The target was the NIF system FeS cluster assembly NifU C-terminal domain-containing protein.

Target sequence: MKERVQEVLDRIRPALQADGGDVELVDIEGGVVKVRLVGACAGCPMSQLTLTNGVERVLKEQIPEVDRVEAV

Starting antibody Fv, with heavy (HC) and light (LC) chains each numbered sequentially: VH: QVQLVQSGAEVKKPGASVKVSCKASGYTYTDYDINWMRQAPGQGLEWMGWIYIRSGRTTYADKFQGRVTFTLDTSISTAYMELSRLRSDDTAVYYCARDDKPLDVGELRYWGQGTLVTVSS VL: DVVMTQSPLSLPVTLGQPASISCRSSQSPLDSDGNIYRHWYLQKPGQSPQLLIYLESLRASGVPDRFSGSGSGTDFTLKISRVEAEDVGVYYCMQYVGGITTFGQGTKLEIK

This is the structural model for those sequences.
């Protein structure tokens, strides 16, 4: 599962990097994927919760075993 | 559930204006942006522009610059598109769609049902 | 201005056979100041468009795995490995770059 999660994250990372941010995979416990939002994404004026939900939407859509995503 | 519900069909004369509403529900309205498209009968989709909900900043496609205005009423989670100086070739179905800004990749996942605007003499 | 050229514009297909739709952008990645994002939509008769494939290759929820997308340079392609009756409609490619959205002309897929 870790390899699949990383593959999907890598498809959305260019969009985050274009805005001066990034996303890092920190850990997977059961169906919970823990990520770190980096750079401008960590301090952007947009809701960090909304951004985490966007990452979660993509991961859950592509990987049925994912229950939720948490930002650490 | 994310929903975008548009106002009903309109019939207008050339030279008039039309204002189409798009009411959003099921999400935090200020976290996403609204795009406007139209589709003339038997024709393809045409992008008209977008409005950034948090600031009211707009981008209009060149074809519509000077005739289209996007506005907001955030108190009721509603976006508006107004097209002025209508011509018969403005007859189309007009759509709003949510831009998924957290990833800023421009995908339009949630669309309104469309609003038919008929411009006839 | 970016022009999206979609091919073919009309696609009659026998049930169960494969189908392929291509889209070419007039804007080269080398000429862009930013990332170029590409998506596919299906508009079934009498309905609003629906997202089919995003970021060239990711399927939206509920989209069967017989749909796949790929891209290289200015070109990107939607493939249907085995066409079914429910696939009838108009397919649009779309490009997003620098806050600007451009749709292709559409490909009408019909069962012959």
């Amino acid at each position: 599962m870790k390899e699949r999660v990383q593959e999907v994250l890598d498809r959305i990372r260019p969009a985050l990097q274009a805005d001066g941010g990034d996303v890092e995979l920190v850990d997977i416990e059961g169906g919970v994927v823990k990520v770190r939002l980096v750079g401008a994404c960590a301090g952007c004026p947009m809701s960090q919760l909304t951004l985490t939900n966007g990452v979660e939407r993509v991961l859950k859509e592509q990987i049925p075993e994912v229950d939720r995503v948490e930002a650490v | 559930q994310v929903q975008l519900v548009q106002s009903g069909a309109e019939v207008k004369k050339p030279g008039a204006s039309v204002k189409v509403s798009c009411k959003a529900s099921g999400y935090t309205y200020t976290d996403y942006d609204i795009n406007w498209m139209r589709q003339a009968p038997g024709q393809g989709l045409e992008w008209m522009g977008w409005i950034y909900i948090r600031s009211g900043r707009t981008t209009y496609a060149d074809k519509f610059q000077g005739r289209v205005t996007f506005t907001l009423d955030t108190s009721i989670s509603t976006a508006y598109m107004e097209l002025s100086r209508l011509r018969s070739d403005d007859t189309a179905v007009y759509y709003c769609a949510r831009d998924d800004k957290p990833l800023d990749v421009g995908e339009l996942r949630y669309w309104g049902q469309g609003t038919l605007v008929t411009v006839s003499s | 201005d970016v022009v999206m050229t979609q091919s073919p514009l009309s696609l009659p297909v026998t049930l169960g056979q494969p189908a392929s739709i291509s889209c070419r952008s007039s804007q080269s990645p080398l000429d862009s100041d930013g990332n170029i994002y590409r998506h596919w939509y299906l508009q079934k008769p009498g309905q609003s468009p629906q997202l089919l494939i995003y970021l060239e290759s990711l399927r939206a929820s509920g989209v069967p795995d017989r749909f796949s997308g790929s891209g290289s340079g200015t070109d990107f392609t939607l493939k249907i490995s085995r066409v079914e009756a429910e696939d009838v409609g108009v397919y649009y490619c779309m490009q997003y770059v620098g806050g600007i959205t451009t749709f292709g002309q559409g490909t009408k897929l019909e069962i012959k």

Every structure here was modeled, and every verdict on binding is a prediction from those models, not a measurement.

## Mutant 1: CDR-H3

HC D104->E was predicted to be neutral, so the starting design remained the baseline. The aspartate had sat near the like-charged target D19, whereas the longer glutamate made no lasting contact. Any repulsion it escaped was probably minor.

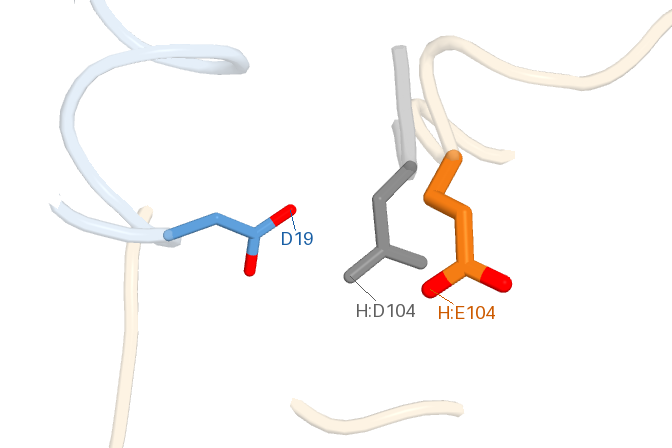
HC D104->E near target D19, with the old side chain gray, the new one orange and the target blue. Each close-up shows one of several predicted models, with close polar atoms joined by dashes; a bond that most other predictions lack is treated as absent in the text.

## Mutant 2: CDR-L1 and LC framework

LC Y37->I with LC Y54->N scored far below the baseline and was discarded. LC Y37 had rested on target A15, while LC Y54 lay against target V58 and E61 and hydrogen-bonded to E61 and Q62. Both aromatic rings were gone, but the mutant could not be placed reliably, leaving its contacts unknown.

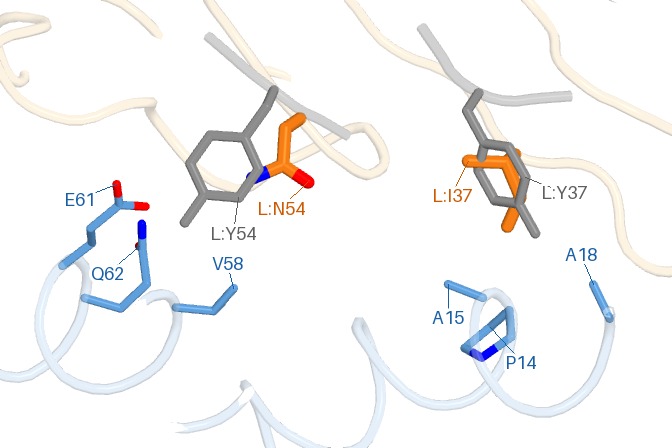
LC Y37->I and Y54->N with target P14, A15, A18, V58, E61 and Q62.

## Mutant 3: CDR-L2

LC L55->N brought a large predicted loss and was dropped. The leucine had only grazed target R11 and I12, and the mutant gave no trustworthy pose, so the contacts do not explain the size of the loss. A nonpolar side chain may help support this loop.

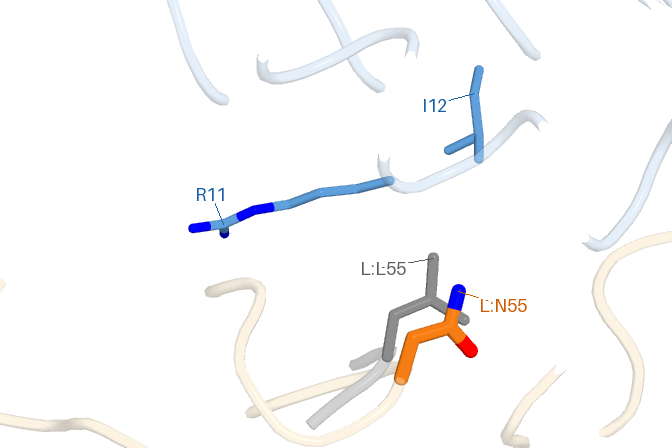
LC L55->N laid onto the baseline pose, beside target R11 and I12.

## Mutant 4: LC framework

LC Y54->V was predicted to impair binding severely and was rejected. No dependable complex emerged. Valine is hydrophobic, but it lacks both the reach of the ring that covered target V58 and E61 and a hydroxyl for bonding to E61 and Q62. Hydrophobicity alone was apparently insufficient.

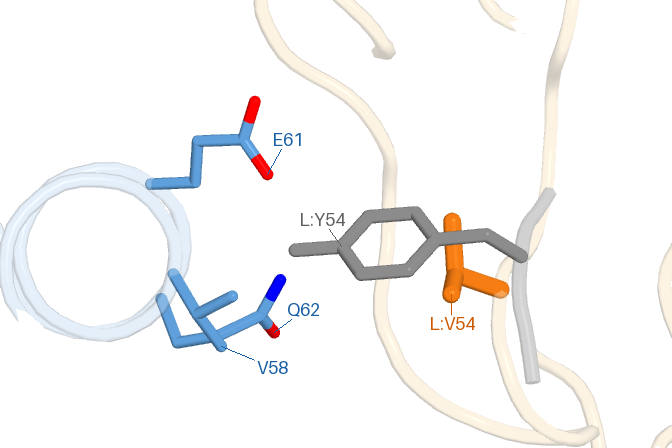
LC Y54->V facing target V58, E61 and Q62.

## Mutant 5: CDR-H3 and LC framework

Together, HC R109->Y and LC Y54->R were predicted to be strongly deleterious, and neither was kept. HC R109 had formed a salt bridge with target E61 despite lying against the positive R57, and tyrosine cannot supply that charge pairing. The new arrangement was uncertain, and removing LC Y54 could have been damaging enough by itself.

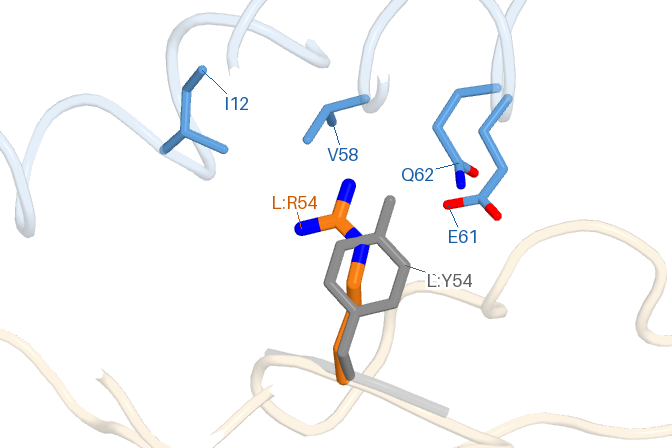
LC Y54->R laid onto the baseline pose, near target I12, V58, E61 and Q62.

## Mutant 6: CDR-H1

HC D31->G scored level with the baseline, which stayed unchanged. The aspartate had touched and hydrogen-bonded to target T50, while glycine held no steady contact. The bond may have done little more than repay the cost of stripping water from a charged group.

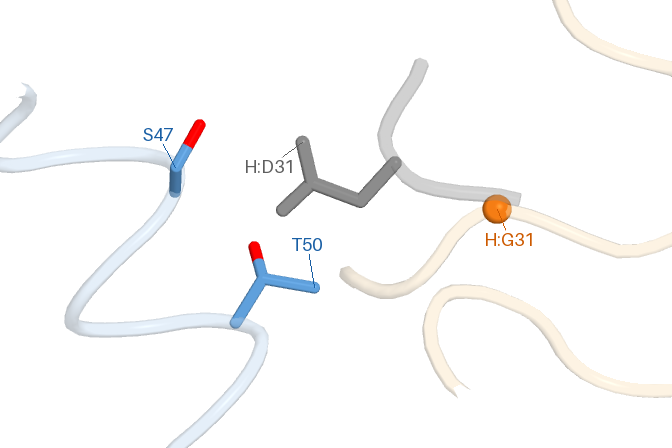
HC D31->G beside target S47 and T50.

## Mutant 7: CDR-H3 and CDR-L2

HC D100->E with LC L58->F produced a large predicted gain and became the baseline. HC E100 preserved the salt bridge to target R57. LC F58 retained leucine's packing against target R11 and Q62 and also reached V8 and V58, suggesting that the broad ring better covered the nonpolar surface between helices. Meanwhile, HC P102 left target T50 and L51. Neither substitution was tested alone, so the gain belongs to the pair.

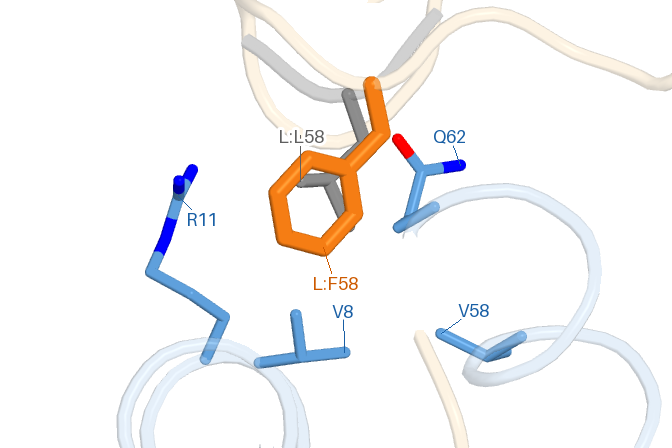
LC L58->F among target V8, R11, V58 and Q62.

## Mutant 8: CDR-H1, CDR-H3 and LC framework

The combination of HC D31->K, HC R109->T and LC Y54->D scored far below the new baseline and was set aside. HC D31 had contacted target M46, S47 and T50, HC R109 had paired with E61, and LC Y54 had engaged V58, E61 and Q62. An aspartate near target E61 might be repelled, but without a credible pose or separate tests, the cause stayed unresolved.

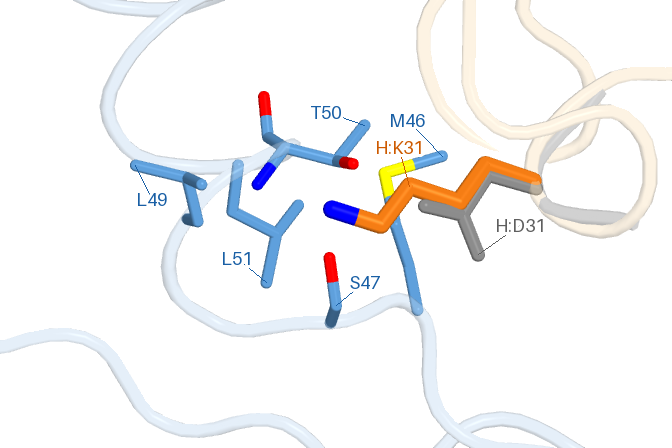
HC D31->K laid onto the baseline pose, near target M46, S47 and T50.

## Mutant 9: CDR-L1

LC Y37->F was predicted to be harmful, and the baseline stood. Phenylalanine packed against target P14 and A15 but lost tyrosine's hydrogen bond to the A15 backbone. HC D31 and Y32 also lost hold of target T50, so the cost may have extended beyond the missing hydroxyl.

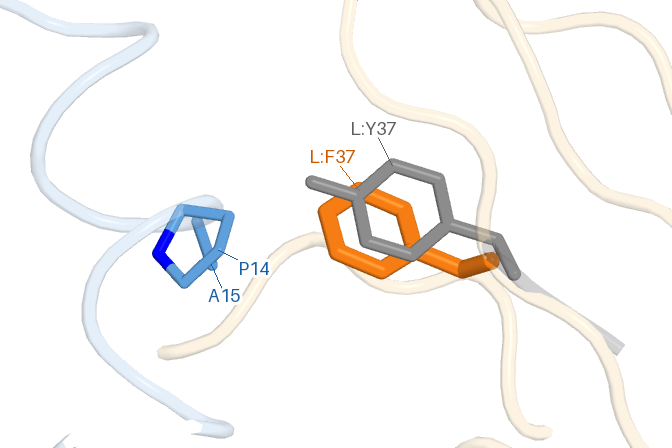
LC Y37->F beside target P14 and A15.

## Mutant 10: CDR-H3 and CDR-L1

Pairing HC P102->A with LC N35->P was predicted to be harmless but did not displace the baseline. HC P102 had touched target L16, D19 and M46, with a backbone hydrogen bond to L16. Alanine instead met T50 and bonded to R57 through its own backbone. LC P35 contacted target A18 where asparagine had contacted P14, and HC D31 and Y32 released T50. These exchanges seemed to cancel.

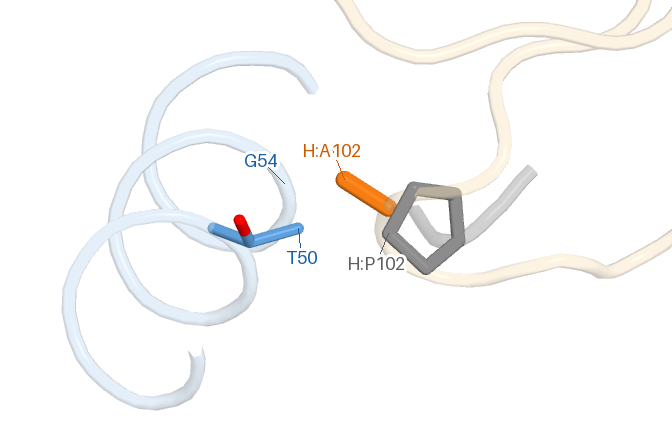
HC P102->A near target T50 and G54, with the old binder laid onto the new pose.

## Mutant 11: CDR-H3 and CDR-L1

HC P102->A with LC R38->L scored below the baseline and was not retained. Alanine again traded proline's contacts for target T50, this time without the bond to R57. HC D104 approached the like-charged target D19, while HC D31 lost its hydrogen bond to T50 and HC Y32 its packing there. Neither residue at LC 38 steadily touched the target, so any effect from that position was probably indirect.

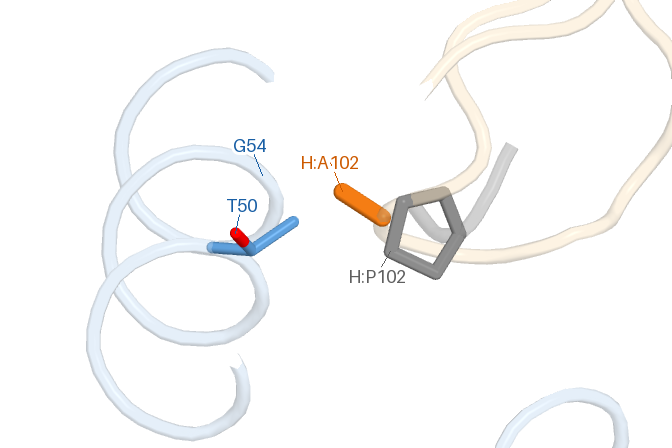
HC P102->A beside target T50 and G54, with the old binder superimposed on the new pose.

## Mutant 12: CDR-H2 and CDR-L1

HC R54->W plus LC Y37->R gave a predicted loss and was discarded. Tryptophan replaced a hydrogen bond to the target P45 backbone with packing across G43, C44 and P45. LC R37 still touched target A15 but no longer bonded to its backbone. Further packing appeared at target C44, L51 and V55, yet the added contact apparently failed to offset what was lost.

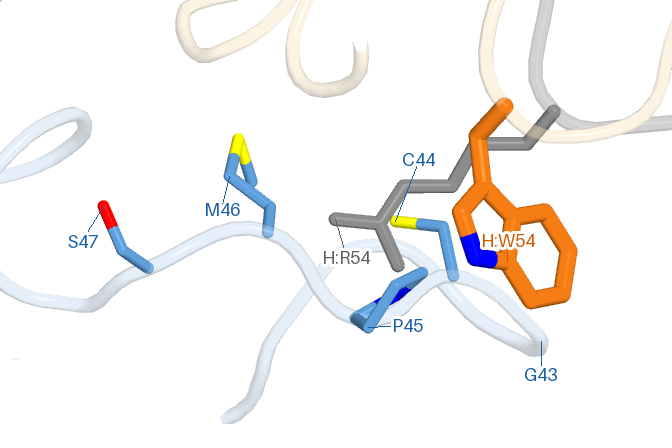
HC R54->W beside target G43, C44, P45, M46 and S47.

## Mutant 13: CDR-H3 and CDR-L1

HC P102->A, HC V105->F and LC N35->P were together predicted to improve binding, and all were carried forward. The pose shifted. HC F105 lay against target I12 and A15, where valine had only brushed A15. HC A102 made the same exchange as in mutant 10, and LC P35 covered target A18 as well as P14. HC L103 gained target V55, while HC D31 and Y32 lost T50.

Only HC V105->F separated this design from the neutral mutant 10, so it earned the credit in this background, probably because the larger ring reached a hydrophobic helix face.

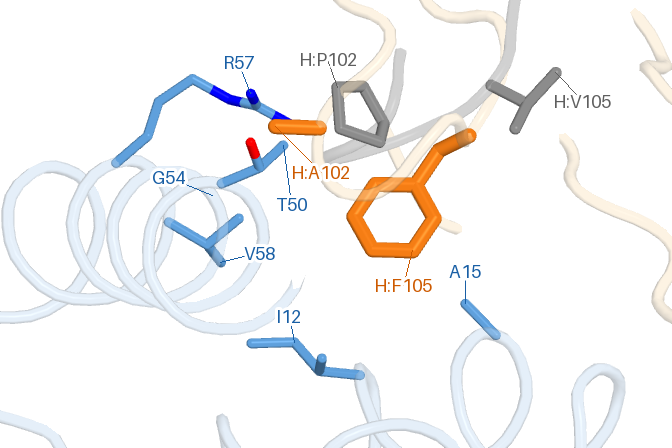
HC P102->A and V105->F with target I12, A15, T50 and R57, the old binder laid onto the new pose.

## Mutant 14: CDR-H3 and LC framework

HC A102->Q with LC Y54->I was predicted to be very harmful and was rejected. Its placement on the target was unreliable. Glutamine may have crowded alanine's site by target T50 and R57, and isoleucine's side chain could not reproduce tyrosine's hydrogen bonds to E61 and Q62. The latter explanation fits the loss seen with valine alone.

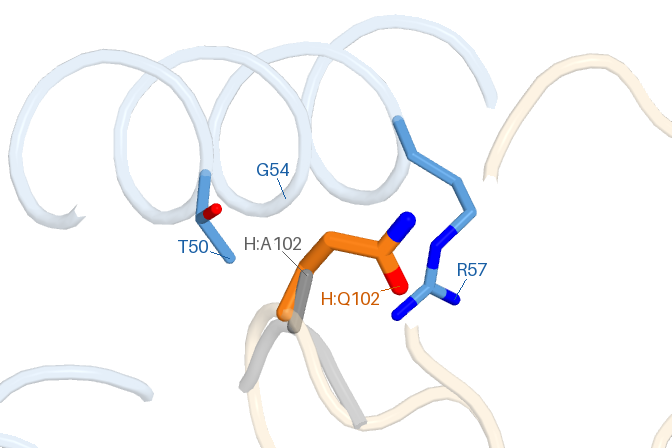
HC A102->Q near target T50, G54 and R57.

## Mutant 15: CDR-L1

LC Y37->F, made on the current baseline, scored above it and was adopted. As in mutant 9, the ring gave up its bond to the target A15 backbone and packed against P14 and A15. This time LC Y54 regained contact with target V58, while HC A102 lost its backbone bond to R57.

The same substitution thus had opposite outcomes in different backgrounds. Perhaps it cost less here because the T50 contacts forfeited in mutant 9 were already gone.

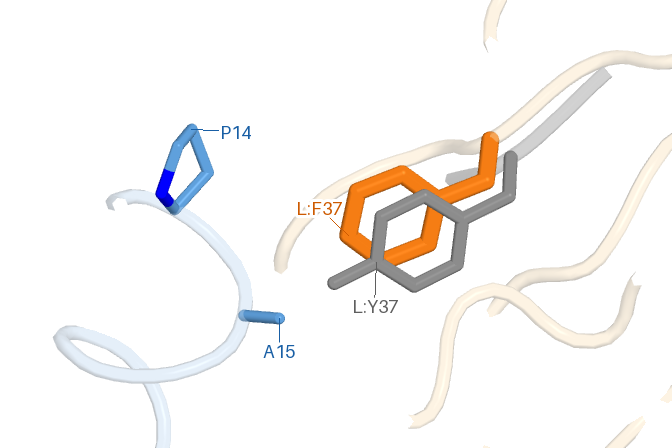
LC Y37->F against target P14 and A15.

## Mutant 16: CDR-H1, CDR-H3 and CDR-L2

Combining HC D31->F, HC F105->G and LC R59->I caused a large predicted loss, leaving the baseline in place. HC 31 went from marginal contact to no steady contact, and LC I59 kept the backbone bond to target Q62. Glycine erased the ring's packing on target I12 and A15, a plausible but unisolated cause. Contacts from HC A102 to target T50, HC L103 to L16 and LC L55 to R11 were also lost.

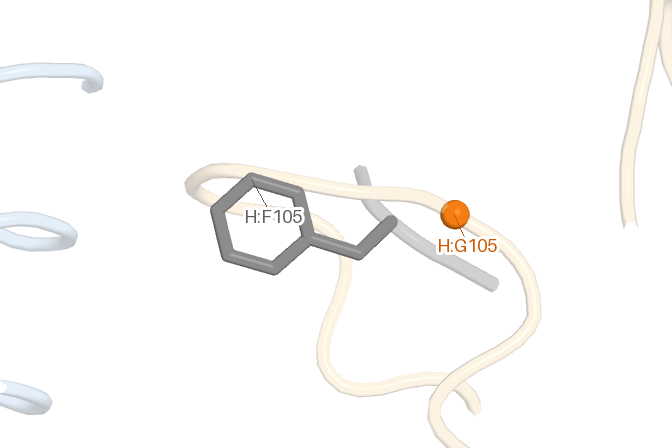
HC F105->G with the old binder laid onto the new pose and no target residue near enough to draw.

## Mutant 17: CDR-H1, CDR-H3 and CDR-L2

HC Y29->S, HC D99->H and LC E56->D were jointly predicted to be neutral and were not carried forward. Serine surrendered tyrosine's packing on target M46 and T50, suggesting that this contact was dispensable. HC 99 had no stable target partner in either form, and LC 56 still only skimmed target R11.

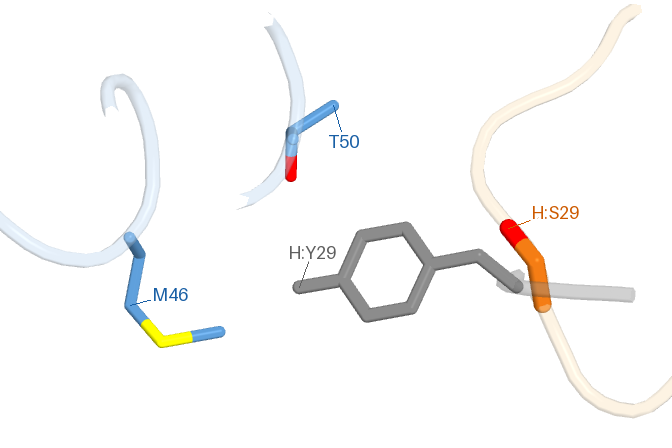
HC Y29->S beside target M46 and T50.

## Mutant 18: CDR-L2

LC S57->F scored far below the baseline and was dropped. Serine had hydrogen-bonded to target R11, whereas phenylalanine merely leaned on it. LC L55 also lost its packing and backbone bond to R11, so the bulky ring probably disrupted a close polar arrangement around that arginine.

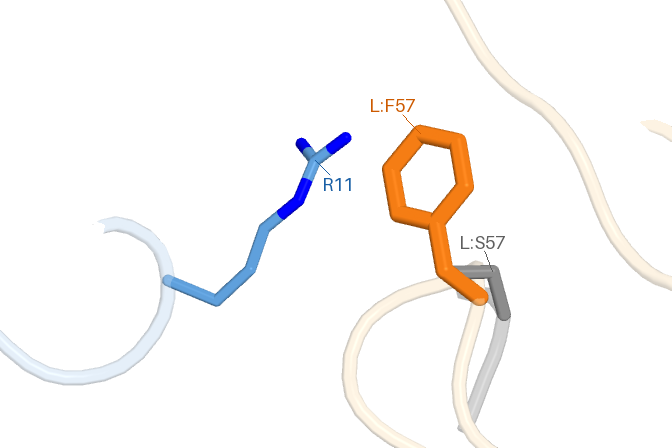
LC S57->F next to target R11.

## What the target favors

The best design was mutant 15, which scored far above the start. It carried HC D100->E, P102->A and V105->F, with LC N35->P, Y37->F and L58->F.

Final sequence: VH: QVQLVQSGAEVKKPGASVKVSCKASGYTYTDYDINWMRQAPGQGLEWMGWIYIRSGRTTYADKFQGRVTFTLDTSISTAYMELSRLRSDDTAVYYCARDEKALDFGELRYWGQGTLVTVSS VL: DVVMTQSPLSLPVTLGQPASISCRSSQSPLDSDGPIFRHWYLQKPGQSPQLLIYLESFRASGVPDRFSGSGSGTDFTLKISRVEAEDVGVYYCMQYVGGITTFGQGTKLEIK

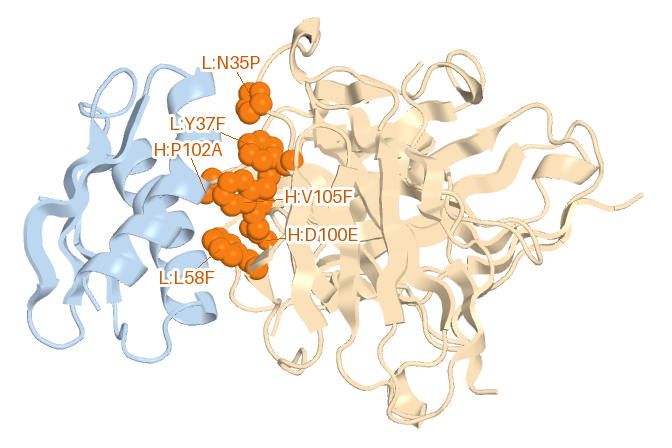
The final complex, with the target pale blue, the binder pale orange and side chains differing from the start as orange spheres.

The predictions favored nonpolar cover over the target's helices. HC F105 on target I12 and A15 had direct support, and nearby HC L103 spanned I12, L16, G54 and V55. LC F58, introduced with HC E100, set an aromatic ring against target V8, R11, V58 and Q62. LC P35 and F37 covered target P14, A15 and A18, although F37 helped only once HC A102, HC F105 and LC P35 were present.

Around that packing, the models favored tyrosine at LC 54 for target V58, E61 and Q62, a small hydrogen-bonding residue at LC 57 for R11, and leucine at LC 55. Acidic HC E107 paired with target R57, basic HC R109 paired with E61, and LC S61 hydrogen-bonded to E61, though none was tested alone.

The substitutions tried at HC 29, 31 and 104 offered no predicted gain. The predictions argued against replacing LC Y54, making LC 55 polar, putting bulk at LC 57 or stripping the ring from HC 105.